A minibinder against a demethoxyubiquinone hydroxylase family protein

The surface this binder covers is mostly helical and greasy, rich in phenylalanine and other nonpolar side chains, with some positively charged residues as well. It belongs to our target, a demethoxyubiquinone hydroxylase family protein from Gammaproteobacteria. Every structure and binding change here comes from a computational model, and none is measured.

The target: MDQNKELRIMHACERGAVGVYRGHKCVARYFFRSKLNQIDSMRDHESGHATIFENLLENRNGRLCYGHQLFFWGGLFYGVFVGFMGLRAIGVSTYTIENIVDNEFNIALEKLKNDPELYSQIKKVQLEEQEHKKAGEELAGSRLMFTGLIQRFAKIGAYTAKYMASIL

The starting minibinder, 81 residues long: NLREEVMRKASRVVDLAGDGGGDDDKVDFSDIAVAFALLIFLIAIPADDDDDDDDDDRIRQLMRRAAKLFRRIARKLARQQ

Predicted starting complex, target first:
Amino acid sequence: MDQNKELRIMHACERGAVGVYRGHKCVARYFFRSKLNQIDSMRDHESGHATIFENLLENRNGRLCYGHQLFFWGGLFYGVFVGFMGLRAIGVSTYTIENIVDNEFNIALEKLKNDPELYSQIKKVQLEEQEHKKAGEELAGSRLMFTGLIQRFAKIGAYTAKYMASIL
Amino acid sequence: NLREEVMRKASRVVDLAGDGGGDDDKVDFSDIAVAFALLIFLIAIPADDDDDDDDDDRIRQLMRRAAKLFRRIARKLARQQ
């Protein structure tokens, strides 16, 4: 397994997630001010995750994904669009993305059973992403007119980001 | 004032899109262009601390108009499924 490639992908995706929450904030400050602290907390967690992966790559003489800053901007635009669909749309998007991320971390952790220090760092990140998944579920509620559309966009965005990060 | 200029340009984009009573069934290139331009201008509005609540109300009104536009585009996209 190419651990540096996996870490590059994880780093780029975390940069995208920081962008997504920053984009949500652009809208939430005007429409959902009571949720700003929750959104900022999730953004700060994703920024910390990006730093963890950056440090792991540095310690392993690995490079960052080329154009990794563009993942932030892609996330930002996506986050604003979803934010305009409403708070429940933010919840659906967050749950959908974090569910994909949680599954990807499960796959990665299975490959890392022989590297306890790396396993521990990635597990720590996974646990925080699971908290974000639960928060997204609570925001989404039971019914939303655009649920299918948001789920599709979230899946397309997450898998496109992963694919682009795998070849850059 | 850069903030005022960005807000003016965003308002102009929304004004142009608001008169577009075009084909409600399909997203076309003008919908995409308007959405992209509006996203750029709205992101460019300084997201600062600003103690000025009057500006906050003006921005909120602009954001309401933007939300209406983006939800209209989302409805078109949902129908194309």
């Amino acid at each position: 397994m190419d651990q540096n490639k996996e870490l590059r992908i994880m780093h780029a995706c975390e940069r995208g997630a920081v962008g997504v929450y920053r984009g949500h904030k652009c809208v939430a400050r005007y429409f959902f001010r009571s949720k700003l602290n929750q959104i900022d907390s999730m953004r700060d967690h994703e920024s910390g995750h990006a730093t963890i992966f950056e440090n792991l790559l540095e310690n392993r003489n690995g490079r960052l994904c080329y154009g990794h800053q563009l993942f932030f901007w892609g996330g930002l635009f996506y986050g604003v669009f979803v934010g305009f669909m409403g708070l429940r749309a933010i919840g659906v998007s967050t749950y959908t993305i974090e569910n994909i991320v949680d599954n990807e971390f499960n796959i990665a952790l299975e490959k890392l059973k022989n590297d306890p220090e790396l396993y521990s760092q990635i597990k720590k990140v996974q646990l925080e992403e699971q908290e974000h998944k639960k928060a997204g579920e609570e925001l989404a509620g039971s019914r939303l007119m655009f649920t299918g559309l948001i789920q599709r966009f979230a899946k397309i965005g997450a898998y496109t980001a992963k694919y682009m990060a795998s070849i850059l | 004032n850069l903030r005022e200029e960005v807000m003016r340009k965003a308002s102009r984009v929304v004004d142009l899109a608001g008169d577009g009573g075009g084909d409600d069934d399909k997203v076309d290139f003008s919908d995409i262009a308007v959405a992209f331009a509006l996203l750029i201008f709205l992101i460019a509005i300084p997201a600062d601390d600003d103690d000025d609540d009057d500006d906050d109300d003006r921005i909120r009104q602009l954001m309401r108009r933007a939300a209406k536009l983006f939800r209209r585009i989302a409805r078109k996209l949902a129908r194309q499924q």

Each round is compared with the current lead, which at first is this starting design.

Round 1. Is a colleague justified in expecting R60W with R71Y to bind more poorly than the current lead? Prediction: yes, far more poorly. On the binder's fourth helix, Arg60 sits near the like charge of target Arg33, while Arg71 hydrogen-bonds to the backbone of target Phe84 and rests on Met85. Removing a repulsion sounds helpful, but the variant cannot be placed reliably, and this pair alone cannot tell us which replacement is responsible.

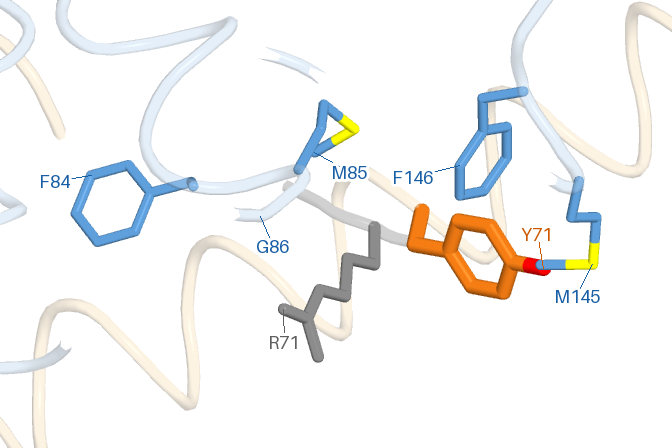
R71Y, overlaid on the earlier pose near target Phe84, Met85 and Phe146, with the old side chain gray, the new one orange and target residues blue. Only one of the repeated predictions is pictured each time, with dashes for its possible hydrogen bonds; the description keeps to bonds found in a majority of the models.

Round 2. Does A74S push the modelled affinity up or down? Prediction: down. Ala74, on the binder's fourth helix, lies against target Met85 and Phe146. The serine variant has no dependable pose, so we can only infer that a hydroxyl is unwelcome between these nonpolar neighbours.

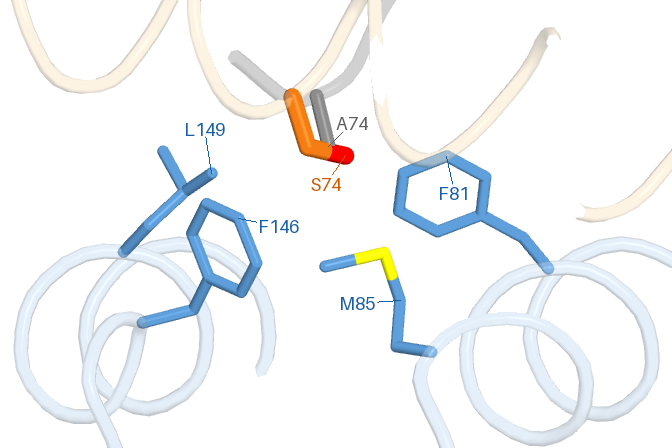
A74S beside target Phe81, Met85, Phe146 and Leu149.

Round 3. True or false: R71W costs the binder some predicted binding. Prediction: true, a great deal. Tryptophan offers a broad ring, but probably cannot reproduce arginine's flexible reach to the backbone of target Phe84. Its own contacts remain uncertain.

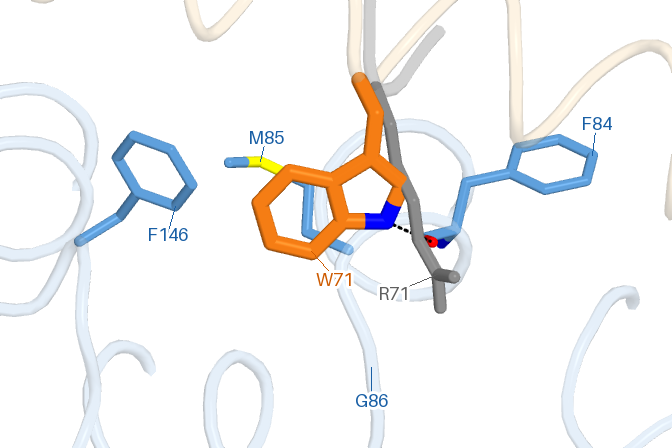
R71W beside target Phe84, Met85, Gly86 and Phe146.

Round 4. Is R71Q deleterious to computed binding? Prediction: yes, though less so than tryptophan. Glutamine keeps both the hydrogen bond to the backbone of target Phe84 and the contact with Met85, so the contacts do not explain the loss. Arginine's length or charge may matter too.

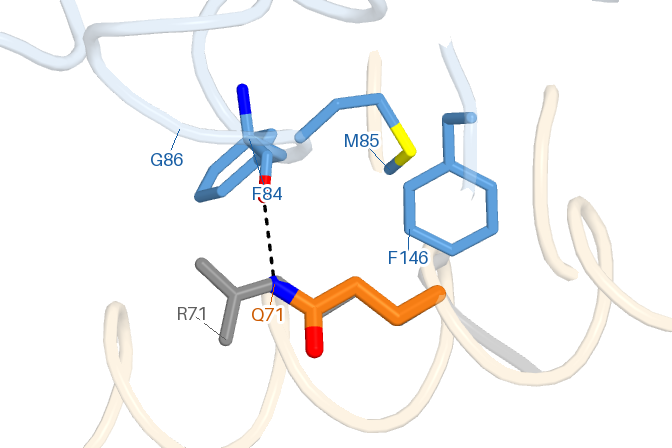
R71Q with target Phe84, Met85, Gly86 and Phe146.

Round 5. Suppose your neighbour expects L39I with R60F to weaken binding: do you agree? Prediction: it weakens greatly. Leu39, on the binder's second helix, touches target Phe77 and Val80, and isoleucine moves its branch closer to the backbone. Phenylalanine at binder position 60 removes the charge near target Arg33. With no trustworthy pose and neither replacement tried alone, we cannot divide the blame.

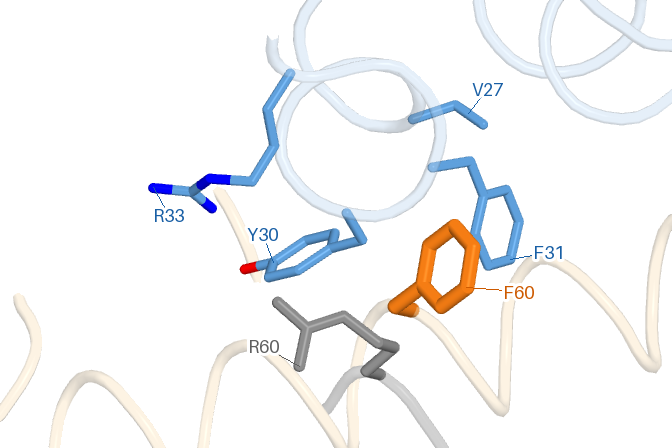
R60F, overlaid on the earlier pose near target Val27, Tyr30, Phe31 and Arg33.

Round 6. Which way does I43L move the expected affinity? Prediction: sharply down. Ile43, on the binder's second helix, nestles against target Leu76, Phe77 and Val80. Leucine matches it in size and greasiness, yet the model cannot settle on a placement. The site seems to care about shape.

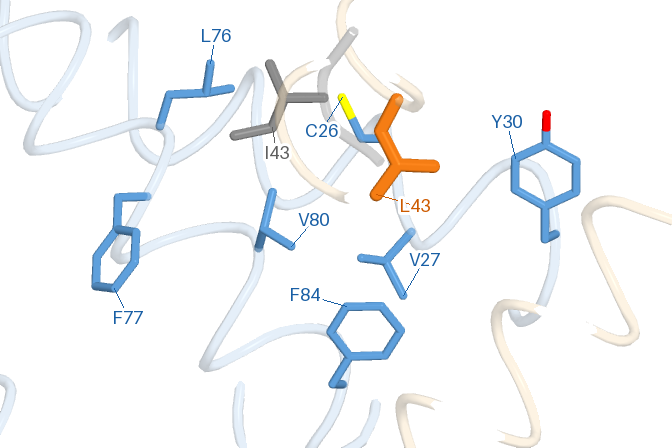
I43L among target residues including Leu76, Phe77 and Val80.

Round 7. True or false: with L42Q, the binder gives up modelled binding. Prediction: true, and the loss is large. Leu42, also on the binder's second helix, leans on target Phe84. A polar amide is plausibly a poor partner for that ring, although the variant's pose is too uncertain to show it.

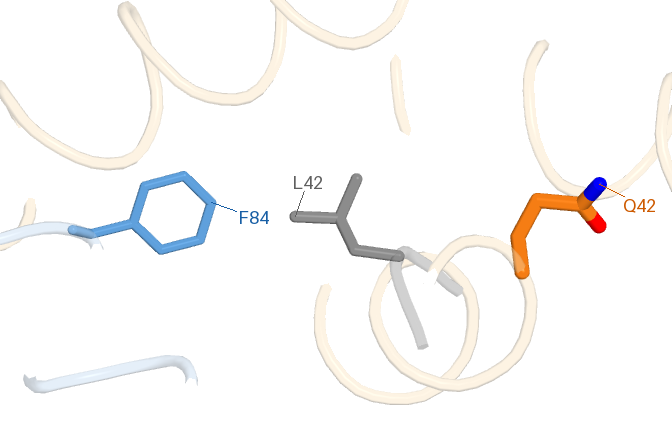
L42Q, overlaid on the earlier pose beside target Phe84.

Round 8. Does D54V harm predicted binding? Prediction: no, it helps, and this variant becomes the current lead. Position 54 lies in the binder's acidic third helix, and at this stage neither side chain holds a consistent contact with the target. Elsewhere, binder Met63 loses touch with target Val27. These contacts do not explain the gain; perhaps thinning a crowd of negative charges steadies the binder.

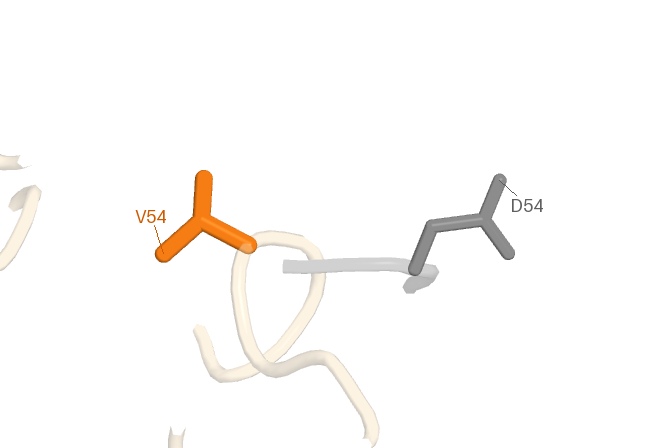
D54V, with the old binder overlaid on the new pose and no target residue near enough to draw.

Round 9. Would you side with a colleague who expects P46L to bind less well than the current lead? Prediction: it binds more strongly, and we carry it forward. Pro46, on the binder's second helix, has no lasting target contact, whereas leucine reaches target Cys26 and Tyr30. The backbone of binder Ala47 also gains a hydrogen bond to target Arg22, and binder Asp49 forms salt bridges with Arg22 and Lys25. Leucine adds nonpolar surface, and removing proline may free the nearby backbone to meet those charges.

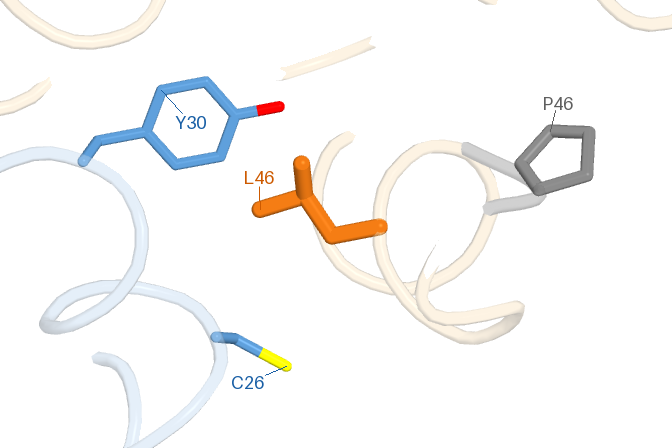
P46L beside target Cys26 and Tyr30, with the old binder overlaid on the new pose.

Round 10. Does the computed affinity rise or fall with I43R? Prediction: it falls steeply. Arginine keeps target Leu76 and reaches Trp73, but abandons Phe77 and Val80. Binder Phe36 and Ile40 also lose target Phe77, and binder Leu39 loses Phe81. Charge probably suits this oily patch badly, and recalling leucine's result, we may infer a need for isoleucine's particular shape.

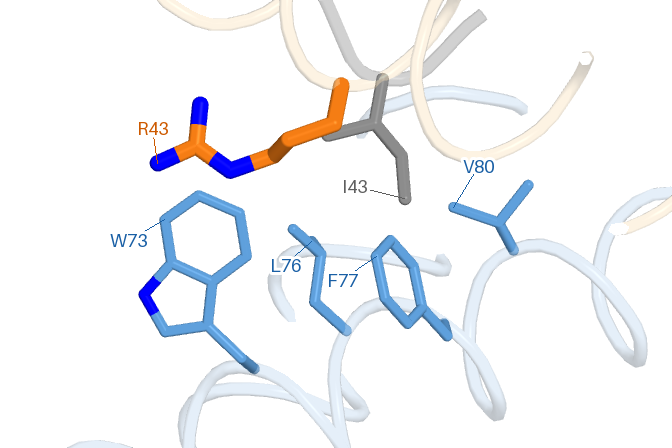
I43R with target Trp73, Leu76, Phe77 and Val80.

Round 11. True or false: M63W takes away some expected binding. Prediction: true, by a wide margin. Met63, on the binder's fourth helix, fits among target Tyr30, Phe31 and Phe84. A flexible chain can thread between rings where a rigid indole may not fit, though no reliable pose confirms this.

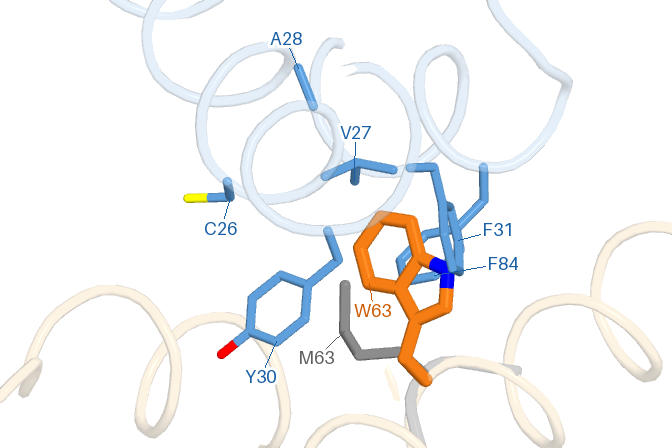
M63W, overlaid on the earlier pose near target Tyr30, Phe31 and Phe84.

Round 12. Is L46Y detrimental to modelled binding? Prediction: yes, severely. Tyrosine still touches target Tyr30 and adds a hydrogen bond to it, but loses Cys26. Meanwhile, binder Asp53 and Arg60 lose their hydrogen bonds with that same Tyr30. The new bond apparently cannot repay the disturbance around it.

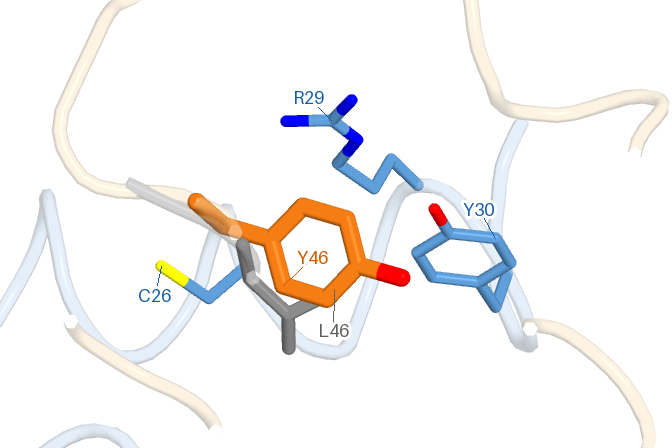
L46Y beside target Cys26, Arg29 and Tyr30.

Round 13. A colleague expects A67P to bind more weakly than the current lead; is that so? Prediction: yes, much more weakly. Ala67 sits within the binder's fourth helix, against target Phe31 and Phe84. Proline lacks the backbone hydrogen that a helix uses for bonding, so distortion is a likely cause, but the variant's placement is unresolved.

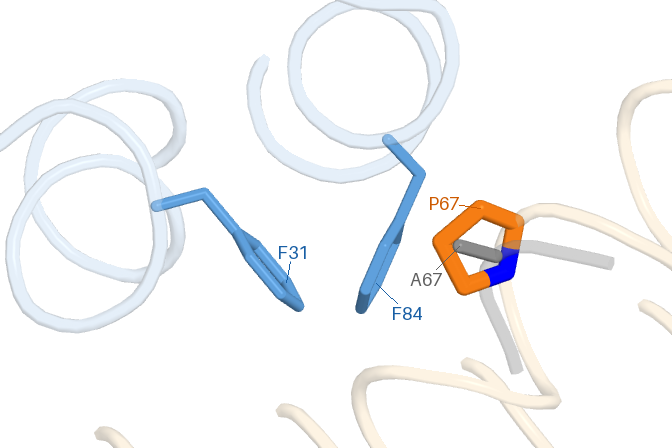
A67P with target Phe31 and Phe84.

Round 14. And A67L: does it send predicted affinity up or down? Prediction: far down. Leucine touches the same target rings as alanine, Phe31 and Phe84, but binder Arg60 loses its hydrogen bond to the backbone of target Tyr30. Extra bulk may prop the surfaces apart. Both results here suggest a need for something small and comfortable in a helix.

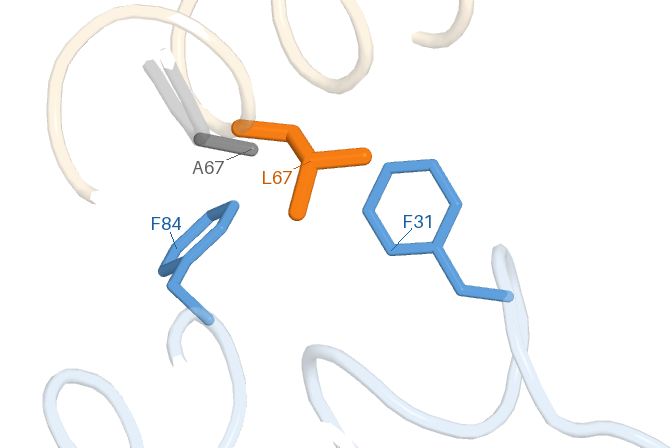
A67L with target Phe31 and Phe84.

Round 15. True or false: A47V with F70L sacrifices computed binding. Prediction: false; binding improves, and both join the current lead. On the binder's second helix, Val47 keeps the backbone hydrogen bond to target Arg22 and adds contact with Trp73. On the fourth, Leu70 retains target Phe84 but lets go of Phe81. Binder Leu39 trades target Val80 for Phe84, and binder Arg71 gains Phe146, while binder Ile40 and Ala74 lose Phe77 and Met85 respectively. The nonpolar surfaces may mesh better overall, but neither replacement can claim the credit alone.

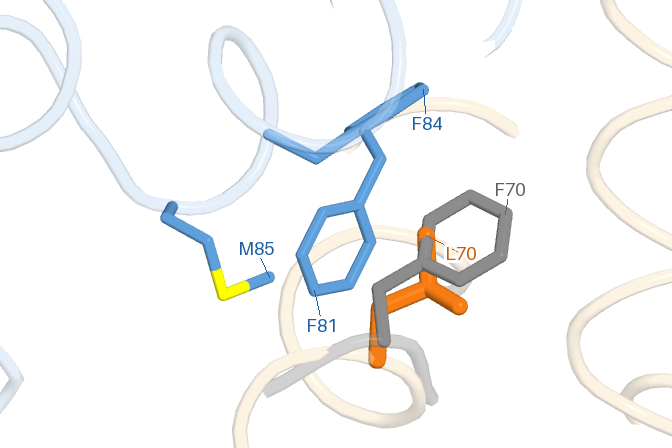
F70L beside target Phe81, Phe84 and Met85.

Round 16. Does R64P with R71F damage expected binding? Prediction: yes, heavily. On the binder's fourth helix, Arg64 only grazes target Phe31, while Arg71 bonds to the backbone of Phe84 and lies against Met85 and Phe146. Proline could bend the helix, and phenylalanine's side chain cannot make that bond. Either might be responsible, and the model offers no firm pose to inspect.

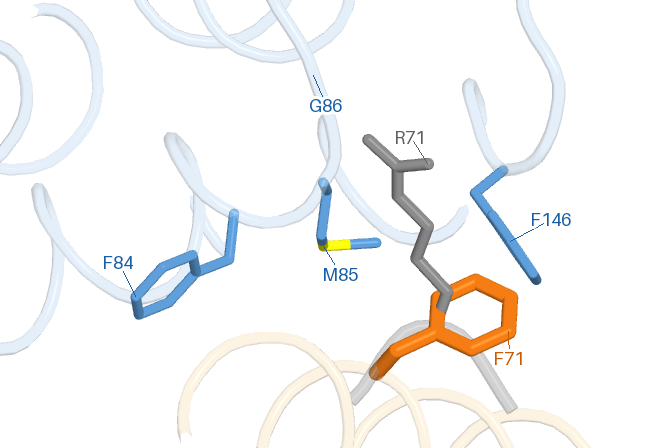
R71F with target Phe84, Met85, Gly86 and Phe146.

The best design overall is the lead from round 15, carrying P46L, A47V, D54V and F70L. It is predicted to bind far better than the start, with a confidently modelled interface.

Its sequence: NLREEVMRKASRVVDLAGDGGGDDDKVDFSDIAVAFALLIFLIAILVDDDDDDVDDDRIRQLMRRAAKLLRRIARKLARQQ

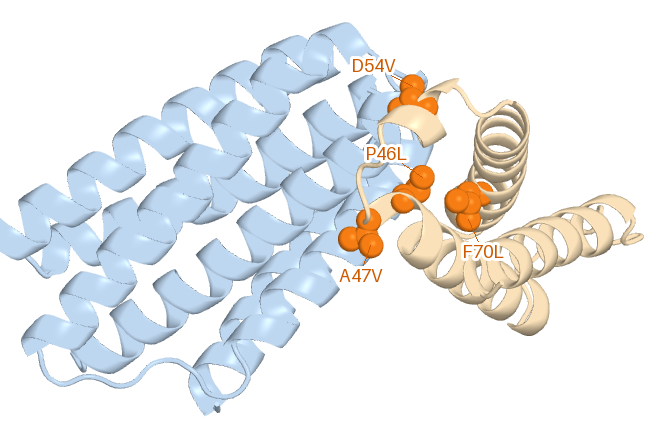
The whole final complex, with the target pale blue, the binder pale orange and side chains that differ from the start as orange spheres.

So what does this target want? The predictions favor closely fitted nonpolar side chains on two binder helices. On the second, Leu39 and Leu42 meet target Phe84, Ile43 covers Leu76, Phe77 and Val80, and Leu46 meets Cys26 and Tyr30. On the fourth, flexible Met63 and small Ala67 lie against target Phe31 and Phe84, with Ala74 against Phe146. Binder Val47 and Leu70 are favored as a pair.

Among polar residues, the predictions favor arginine at binder position 71, bonded to the backbone of target Phe84. The final model also pairs binder Asp49 with target Arg22, Lys25 and Arg29, and brings binder Asp51 and Val54 against Arg29, although those aspartates are never varied.

The predictions argue against polar or charged side chains at binder positions 42, 43 and 74, extra bulk at 63 and 67, tyrosine at 46, rings at 71, and proline within the fourth helix. At position 43, even the modest step from isoleucine to leucine carries a large predicted cost.